# Design review: a three-helix minibinder against a TrmB-type regulator domain

This site asks a small protein to satisfy two kinds of chemistry at once. The target offers several arginines, whose positive charges need a partner or at least some cover. Between them sit tyrosines and a histidine, flat rings that like to be packed against but also carry polar groups. A few small hydroxyl side chains and one acid fill in the rest. A binder here has to decide, position by position, whether to answer with charge, with a hydrogen bond, or with greasy surface, and how much bulk to bring.

The target is the N-terminal domain of a TrmB-type transcription regulator from Methanomassiliicoccales, and the binder is a minibinder of 73 residues. Structures and outcomes alike come from a structural model: they are likely, but nobody has verified them by experiment.

Target sequence: MQPHKSFANIMDCRDLVQCAFSLNEFEIEVYKSAAAHGPIRADDLADRMGRDRSTVYRALQRLLTCGMVFRETRSLDKGGYYHVYMGISKAELRAKLERCVEDWTQRMREALDRFDDHM

Starting binder sequence: SGNRTKKEILNELMDLSEQVQAEPSKAKRRKLKQRLREVMAELERKVKTEGAGDNPKEYAELMAIFRATLRNY

Here is the predicted structure of the unmutated complex.
Amino acid sequence: MQPHKSFANIMDCRDLVQCAFSLNEFEIEVYKSAAAHGPIRADDLADRMGRDRSTVYRALQRLLTCGMVFRETRSLDKGGYYHVYMGISKAELRAKLERCVEDWTQRMREALDRFDDHM
Amino acid sequence: SGNRTKKEILNELMDLSEQVQAEPSKAKRRKLKQRLREVMAELERKVKTEGAGDNPKEYAELMAIFRATLRNY
Repeated sequence: MQPHKSFANIMDCRDLVQCAFSLNEFEIEVYKSAAAHGPIRADDLADRMGRDRSTVYRALQRLLTCGMVFRETRSLDKGGYYHVYMGISKAELRAKLERCVEDWTQRMREALDRFDDHM
Repeated sequence: SGNRTKKEILNELMDLSEQVQAEPSKAKRRKLKQRLREVMAELERKVKTEGAGDNPKEYAELMAIFRATLRNY
């Protein structure tokens, strides 16, 4: 068994929760708009929000890291590719965070059991 | 192209980054990555002359995204 791997998994889950709860108000609004209006290109989303394309693009990349937004590749008729973004539903986000909390709690309990056995 | 604004350069960088990430052909992707490097260098030169603007943290984070595209694809 690898106790360090157990703690690394706890840290990974904590990192995902930290990501989701560290978003500023603008990033949350980008998530909500991507959930309401996706699939949508980053430039079209920026137009809808009345914001700079670069600012919305950066928010989308962070939301991808948090798992709150997904990305699909689409083909252009004349060749080439582009991405569309879509936000996961609030229910799916809640479920993802709940599973993360449950997994973290179980791993902490297993770690405490091993501490009791070794002490 | 030598006199275009930082915003215009950033727009091309975002387009290229999306194209690199989406392109399945290694040969076409290599050409797109080379263009991405060239345009990144153009932006870096512009920033040295004019500064990063009102949001230097956003500039740094966008550049990190473009570097990651070059590394991972």

On the target, helices supply R53, S54, T55, Y57, R58 and Q61, strands supply R71, T73, Y81, Y82, H83 and Y85, and a loop supplies D52. The binder meets them with two of its helices. Helix 1 places K7 by D52, D15 by R53, M14 over R53, S54 and Y57, E18 by Y57, H83 and Y85, and Q21 by R71. A22 and the loop residue P24 both rest against Y81. Helix 3 brings E58 to S54, T55 and R58, E61 and L62 to R58, and I65 to Q61.

Each trial below changes the parent sequence, meaning the best design so far, and is compared with it.

## Trial 1: Q21→E

Q21 sits on the binder's helix 1, where its neutral side chain hydrogen-bonds to the target's R71. The replacement keeps nearly the same size and shape but adds a negative charge.

Predicted affinity flag for Q21→E: up, by a clear margin. This replacement is carried forward into the parent sequence.

E21 now forms a salt bridge with R71 and packs against it. Elsewhere, L62 gains packing on Y57 and I65 on R58, while E18 gives up a hydrogen bond to H83. The likely reason for the gain is charge: an acid answers an arginine more fully than a neutral amide does.

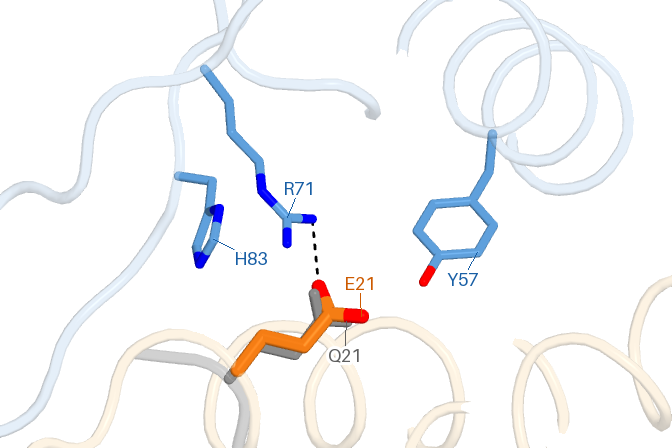
Q21→E, with the old side chain in gray, the new one in orange and the target's Y57, R71 and H83 in blue. Each close-up shows one of several predicted models, with close polar atoms joined by dashes; a bond that most other predictions lack is treated as absent in the text.

## Trial 2: F66→L

F66 is on helix 3, at the edge of the interface, and makes only marginal contact with the target's Y57. The replacement stays nonpolar but trades an aromatic ring for a smaller, branched chain.

Under F66→L, the predicted affinity of this binder moves sharply downward. The parent sequence keeps its phenylalanine.

L66 has no lasting contact with the target. In the same model, E58 loses its hydrogen bonds to S54 and to both the side chain and backbone of T55. The aromatic ring probably matters at this position, but its own slight contact with Y57 does not explain so large a drop.

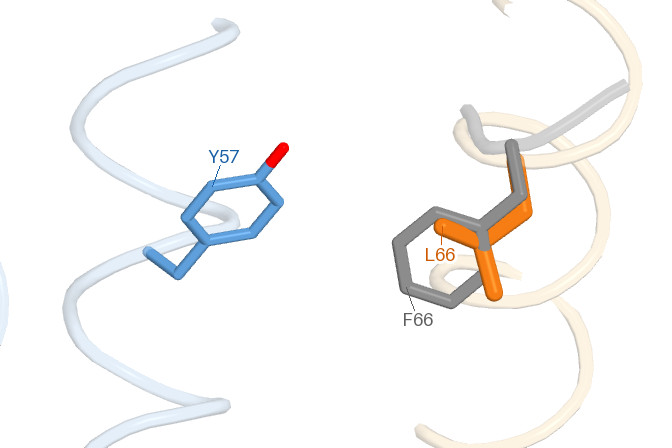
F66→L beside the target's Y57.

## Trial 3: T5→S

T5 lies in the loop ahead of helix 1 and has no lasting contact with the target. Serine keeps the hydroxyl and drops one methyl group.

The binder bearing T5→S is predicted to perform about like the parent sequence, which is left unchanged.

S5 does not reach the target either. A small change away from the interface would be expected to matter little.

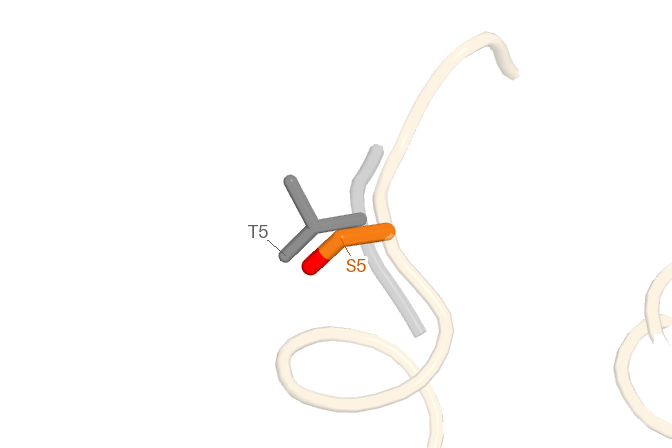
T5→S, where no target residue is close enough to be drawn.

## Trial 4: M14→Q

M14 is on helix 1, where its long, flexible, nonpolar side chain packs against the target's R53, S54 and Y57. Glutamine is of similar length but polar.

As far as binding the target goes, M14→Q is predicted to be strongly detrimental. M14 stays in the parent sequence.

Q14 still packs on R53 and Y57 but no longer on S54, and it picks up a hydrogen bond to the target's D43. Around it, D15 comes near D43, a pairing of like charges, and I65 gains packing on Y57. E58 loses its hydrogen bonds to S54 and the backbone of T55, along with its packing on R58. A polar amide is probably a poor stand-in for a nonpolar chain here, and the new hydrogen bond does not make up for it.

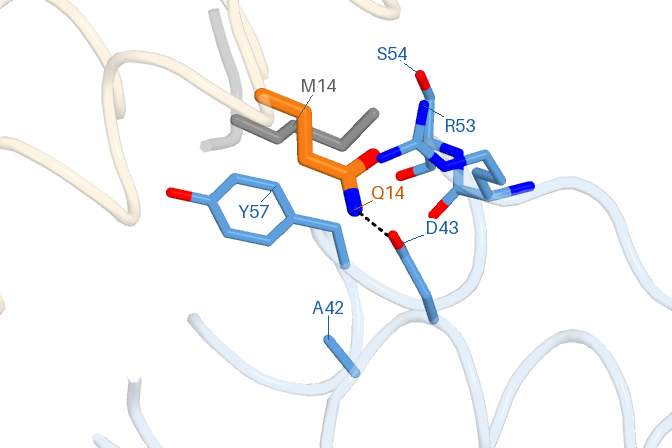
M14→Q with the target's A42, D43, R53, S54 and Y57.

## Trial 5: A22→Y

A22 is near the end of helix 1, its small methyl group resting on the target's Y81. Tyrosine brings a large ring with a hydroxyl to a surface that already has rings of its own.

Now, when it comes to A22→Y, predicted binding to the target gets worse. The alanine is retained.

Y22 packs on both T73 and Y81, so its own contact grows. The neighboring P24, however, loses its packing on Y81, and E58 loses its hydrogen bond to the backbone of T55. The likely problem is bulk, with the large ring gaining surface for itself at its neighbors' expense.

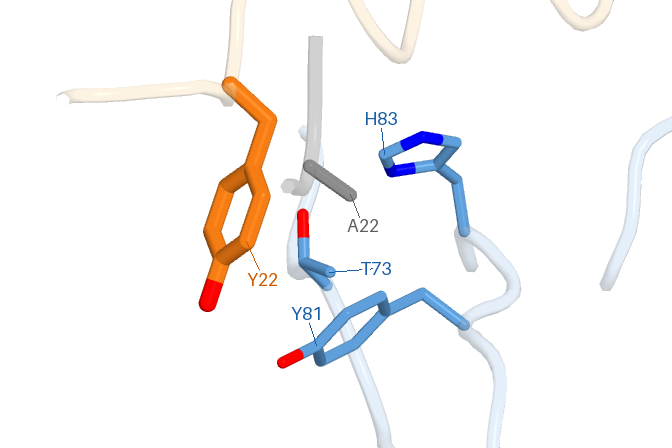
A22→Y near the target's T73, Y81 and H83.

## Trial 6: E18→H

E18, in the middle of the helix 1 contact, packs on the target's Y57 and H83 and hydrogen-bonds to Y85. Its own backbone also hydrogen-bonds to H83. Histidine swaps the acid for a ring that is neutral or positively charged.

Looked at E18→H next. Predicted call: it greatly reduces binding. The parent sequence does not change.

H18 keeps the packing on Y57 and H83 and the hydrogen bond to Y85, but the backbone hydrogen bond to H83 is gone. I65 and F66 gain packing on Y57, while E61 loses its packing on R58. Loss of the negative charge is a plausible cause, since much of the side chain's direct contact survives.

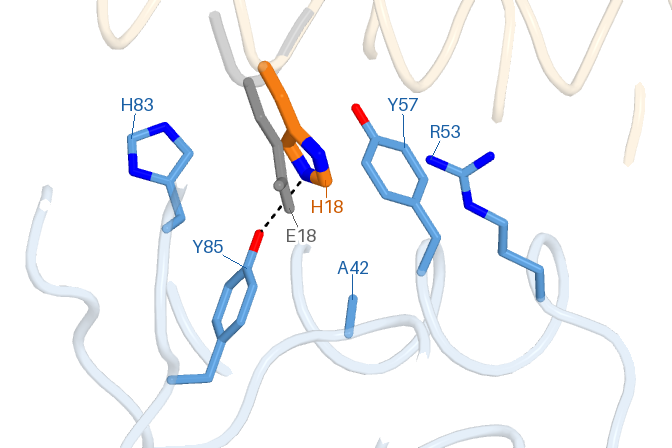
E18→H with the target's A42, R53, Y57, H83 and Y85.

## Trial 7: E61→V

E61 is on helix 3, where it packs on the target's R58 and forms a salt bridge with it. Valine is shorter, branched and uncharged.

Predicted affinity flag for E61→V: down, and by a lot. The acid remains in place.

V61 still packs on R58, but the salt bridge is gone, and I65 loses its own packing on R58. The likely cost is leaving an arginine without its charged partner.

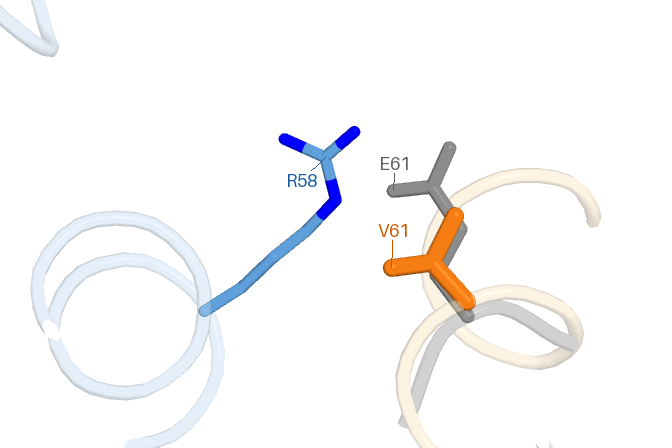
E61→V against the target's R58.

## Trial 8: N11→H

N11 is on helix 1, one turn before D15, and only grazes the target's R53. Histidine is larger and can carry a positive charge.

Under N11→H, the predicted affinity of this binder moves downward. N11 stays.

H11 touches R53 as lightly as N11 did, and no other contact changes. The contacts therefore offer no explanation for the loss.

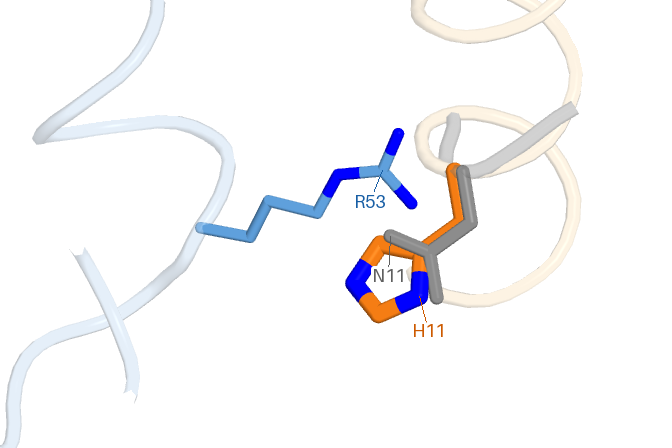
N11→H beside the target's R53.

## Trial 9: K57→Y

K57 begins the stretch of helix 3 that faces the target, but its side chain makes no lasting contact there. Tyrosine removes a positive charge and adds an aromatic ring.

The binder bearing K57→Y is predicted to perform much like the parent sequence, so nothing is carried forward.

Y57 of the binder, not to be confused with the target's own Y57, also finds no lasting partner. Even a large change in character seems to count for little where the side chain does not engage the target.

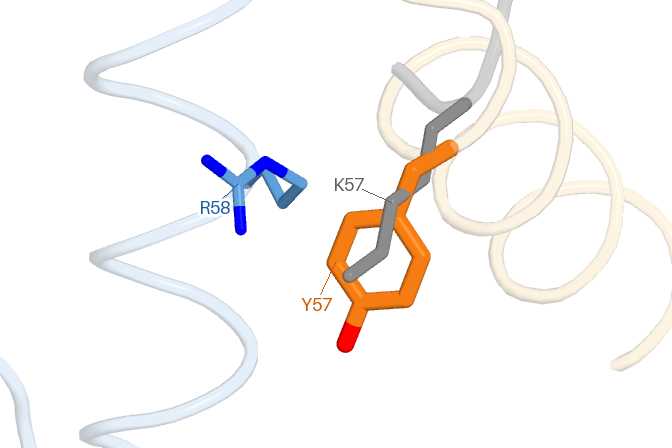
K57→Y, with the target's R58 nearby.

## Trial 10: E61→L

This trial returns to E61 and its salt bridge and packing with the target's R58. Leucine is uncharged like valine, but longer, so it offers more nonpolar surface to the arginine.

As far as binding the target goes, E61→L is predicted to be detrimental. The parent sequence still carries E61.

L61 packs on R58 without the salt bridge. I65 gains packing on Y57, but E58 loses its hydrogen bonds to S54 and to the side chain and backbone of T55. As with valine, the missing negative charge is the probable cause. The predicted loss is milder than valine's.

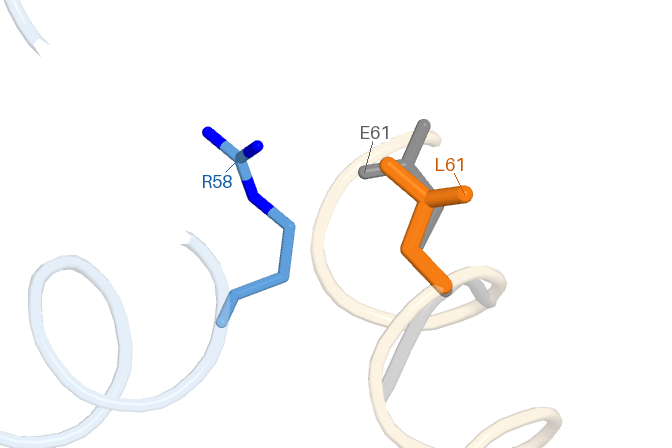
E61→L against the target's R58.

## Trial 11: E18→S

E18 is tested again, with the same contacts at stake: packing on the target's Y57 and H83, a side-chain hydrogen bond to Y85, and a backbone hydrogen bond to H83. Serine is small, polar and neutral.

Now, when it comes to E18→S, predicted binding to the target gets worse. E18 is kept.

S18 only brushes H83. Nearby, the backbone of N11 gains a hydrogen bond to R53, and I65 and F66 gain packing on Y57. Serine is probably too short, and lacks the charge, to replace what glutamate does here.

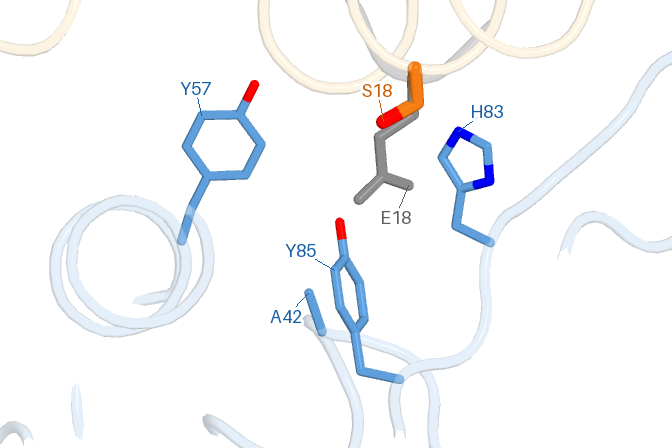
E18→S with the target's A42, Y57, H83 and Y85.

## Trial 12: L62→N

L62 is on helix 3, where its nonpolar side chain packs on the target's Y57 in the parent sequence. Asparagine is comparable in size but polar.

Looked at L62→N as well. Predicted call: it reduces binding. Leucine stays at this position.

N62 hydrogen-bonds to R58 and packs on it, and L10 gains packing on S54. Against that, the packing on Y57 is gone, and E58 loses its hydrogen bonds to S54 and to the side chain and backbone of T55. A polar side chain likely serves less well than a greasy one beside the tyrosine.

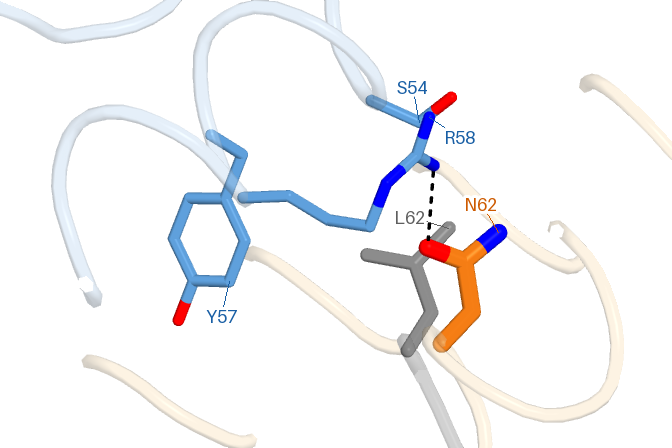
L62→N with the target's S54, Y57 and R58.

## Trial 13: E21→D

E21, brought in by the first trial, forms a salt bridge with the target's R71 and packs on it. Aspartate keeps the charge on a side chain one carbon shorter.

Predicted affinity flag for E21→D: down. Glutamate holds its place in the parent sequence.

D21 retains the salt bridge and adds a hydrogen bond to H83 and packing on it, but it no longer packs on R71. The shorter reach is the likely drawback, since the charge itself is unchanged.

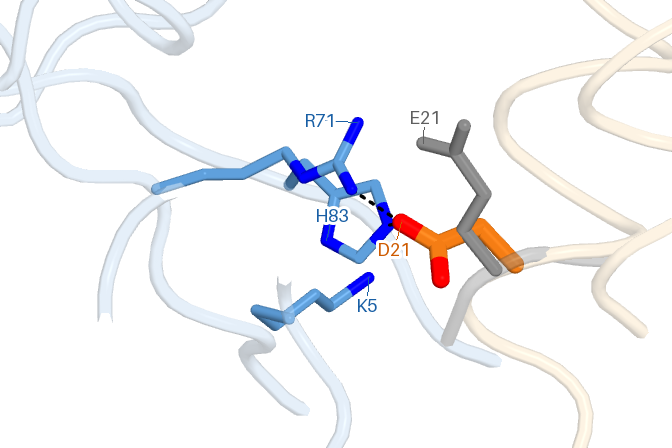
E21→D with the target's K5, R71 and H83.

## Trial 14: L43→F

L43 is on helix 2, away from the target, and has no lasting contact with it. Phenylalanine is also nonpolar, but larger and aromatic.

Under L43→F, the predicted affinity of this binder hardly moves. The parent sequence is unchanged.

F43 does not contact the target either. With a nonpolar residue replacing another outside the interface, little effect is to be expected.

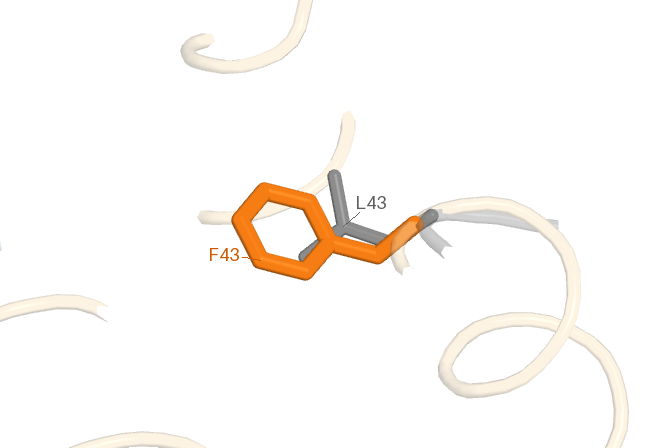
L43→F, where no target residue is close enough to be drawn.

## Trial 15: E21→N

The same salt bridge and packing between E21 and the target's R71 are tested again. Asparagine is both shorter than glutamate and neutral.

The binder bearing E21→N is predicted to underperform the parent sequence, and E21 remains.

N21 hydrogen-bonds to both R71 and H83 and packs on H83, while L62 loses its packing on Y57. Two hydrogen bonds probably do not compensate for the lost charge and reach.

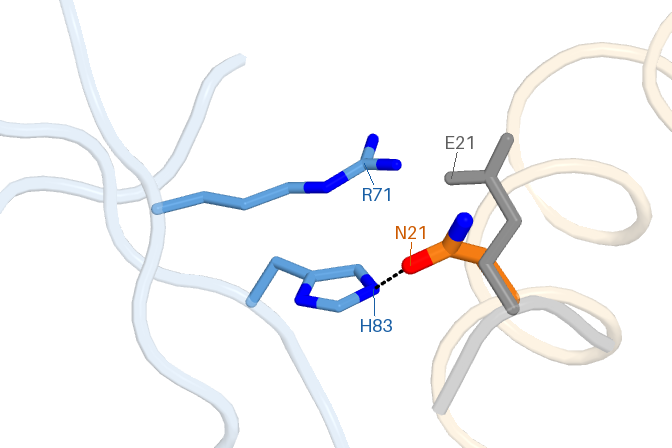
E21→N with the target's R71 and H83.

## Trial 16: M14→F

M14 and its packing on the target's R53, S54 and Y57 come up once more. Phenylalanine stays nonpolar, but its ring is bulkier and stiffer than methionine's flexible chain.

As far as binding the target goes, M14→F is predicted to be heavily detrimental. Methionine is retained.

F14 packs on the same three residues. The losses appear on helix 3, where E61 no longer packs on R58 nor L62 on Y57. The ring's stiff bulk may be what fits badly, since nonpolar character is preserved.

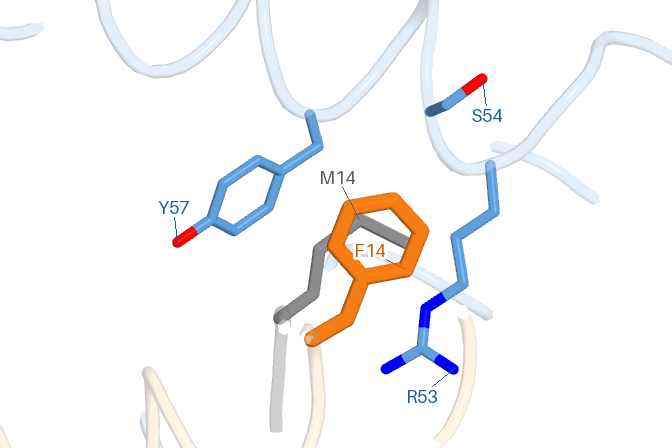
M14→F with the target's R53, S54 and Y57.

## Trial 17: E58→T

E58 is on helix 3, where its side chain hydrogen-bonds to the target's S54 and to both the side chain and backbone of T55, and also packs on R58. Threonine is shorter and neutral, though it can still hydrogen-bond.

Now, when it comes to E58→T, predicted binding to the target gets worse. E58 stays in the parent sequence.

T58 is left with a single hydrogen bond, to R58. A shorter side chain without charge probably cannot cover the same group of partners.

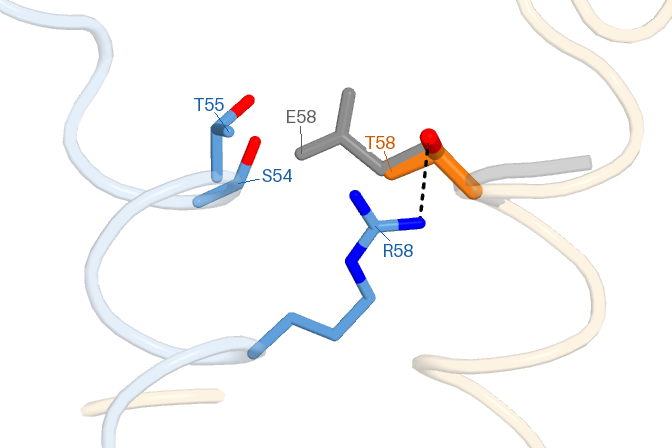
E58→T with the target's S54, T55 and R58.

## Trial 18: A22→G

A22 still rests its methyl group on the target's Y81. Glycine removes that group altogether, and in general it also makes a helix less rigid.

Looked at A22→G. Predicted call: it enhances binding, by a clear margin. Glycine joins E21 in the parent sequence.

G22 has only faint contact with T73 and Y81. Its neighbors gain instead: the side chain of E18 hydrogen-bonds to the backbone of H83, and E21 hydrogen-bonds to H83. L62 loses its packing on Y57. Less bulk at this position may let the two acids settle better, which also fits the poor showing of tyrosine.

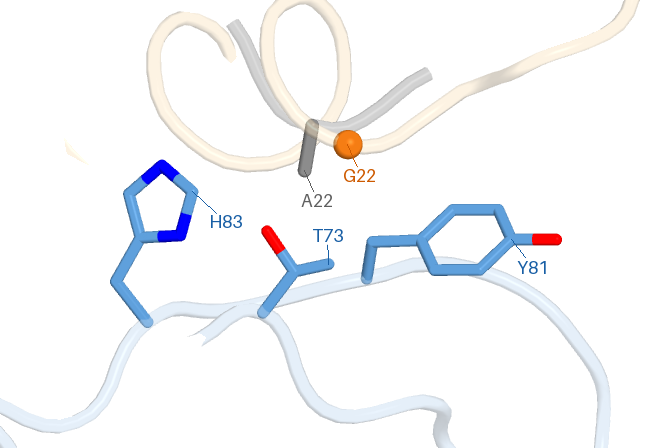
A22→G near the target's T73, Y81 and H83.

## Trial 19: L62→F

In the updated parent sequence, L62 packs on the target's R58. Phenylalanine is again nonpolar, but larger and aromatic.

Predicted affinity flag for L62→F: down. The parent sequence keeps L62.

F62 packs on S54, Y57 and R58, a wider contact than leucine's, and E58 gains a salt bridge with R58. In exchange, E58 loses its hydrogen bonds to the side chain and backbone of T55, and E61 loses its packing on R58. The extra bulk probably disturbs the acids on either side of it.

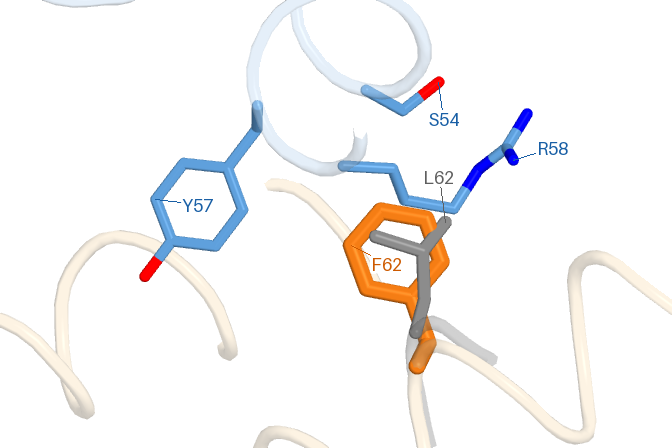
L62→F with the target's S54, Y57 and R58.

## The resulting design

The best design overall is the starting binder with Q21→E + A22→G. It is predicted to bind far better than the start.

Final binder sequence: SGNRTKKEILNELMDLSEQVEGEPSKAKRRKLKQRLREVMAELERKVKTEGAGDNPKEYAELMAIFRATLRNY

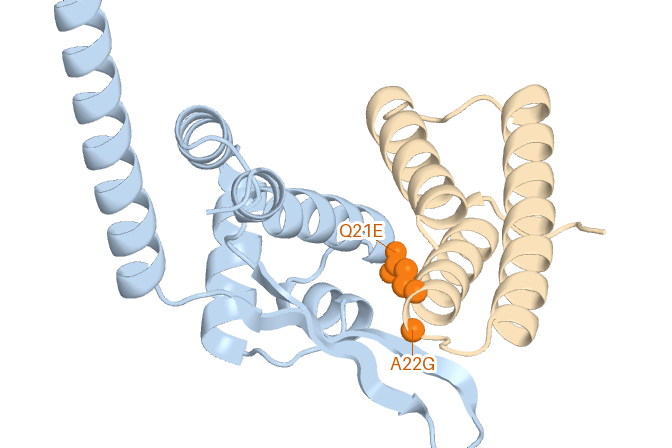
The whole final complex, target in pale blue and binder in pale orange, with the replaced side chains at E21 and G22 as orange spheres.

## What this target wants from a binder

The predictions favor acids opposite the target's arginines. At position 21, glutamate beats glutamine, aspartate and asparagine, which suggests that both charge and length count beside R71. At position 61, both nonpolar replacements lose the salt bridge with R58 and fare worse. E58 and E18 also look best left as glutamates, though their work is mostly hydrogen bonding and packing, around S54 and T55 for E58 and around Y57, H83 and Y85 for E18.

Between the acids, the predictions favor nonpolar side chains of moderate size. M14 does better than polar glutamine or bulky phenylalanine, and L62 does better than asparagine or phenylalanine. F66 appears to need its ring, but only leucine was tried there and the contacts explain little.

Next to Y81, small is favored: glycine over alanine, and alanine over tyrosine. Glycine was tried only with E21 already present, so its effect beside the original glutamine is unknown.

The things to avoid are neutral replacements for the acids, and large rings at positions 14, 22 and 62. A new contact is not a gain in itself, since several replacements made new ones while their neighbors lost others. N11 is also best left alone, for reasons the contacts do not show. Positions 5, 43 and 57 tolerated the single change tried at each, so they may be open to changes made for other purposes. K7, D15, P24 and I65 also touch the target but were never varied, so their importance remains an open question.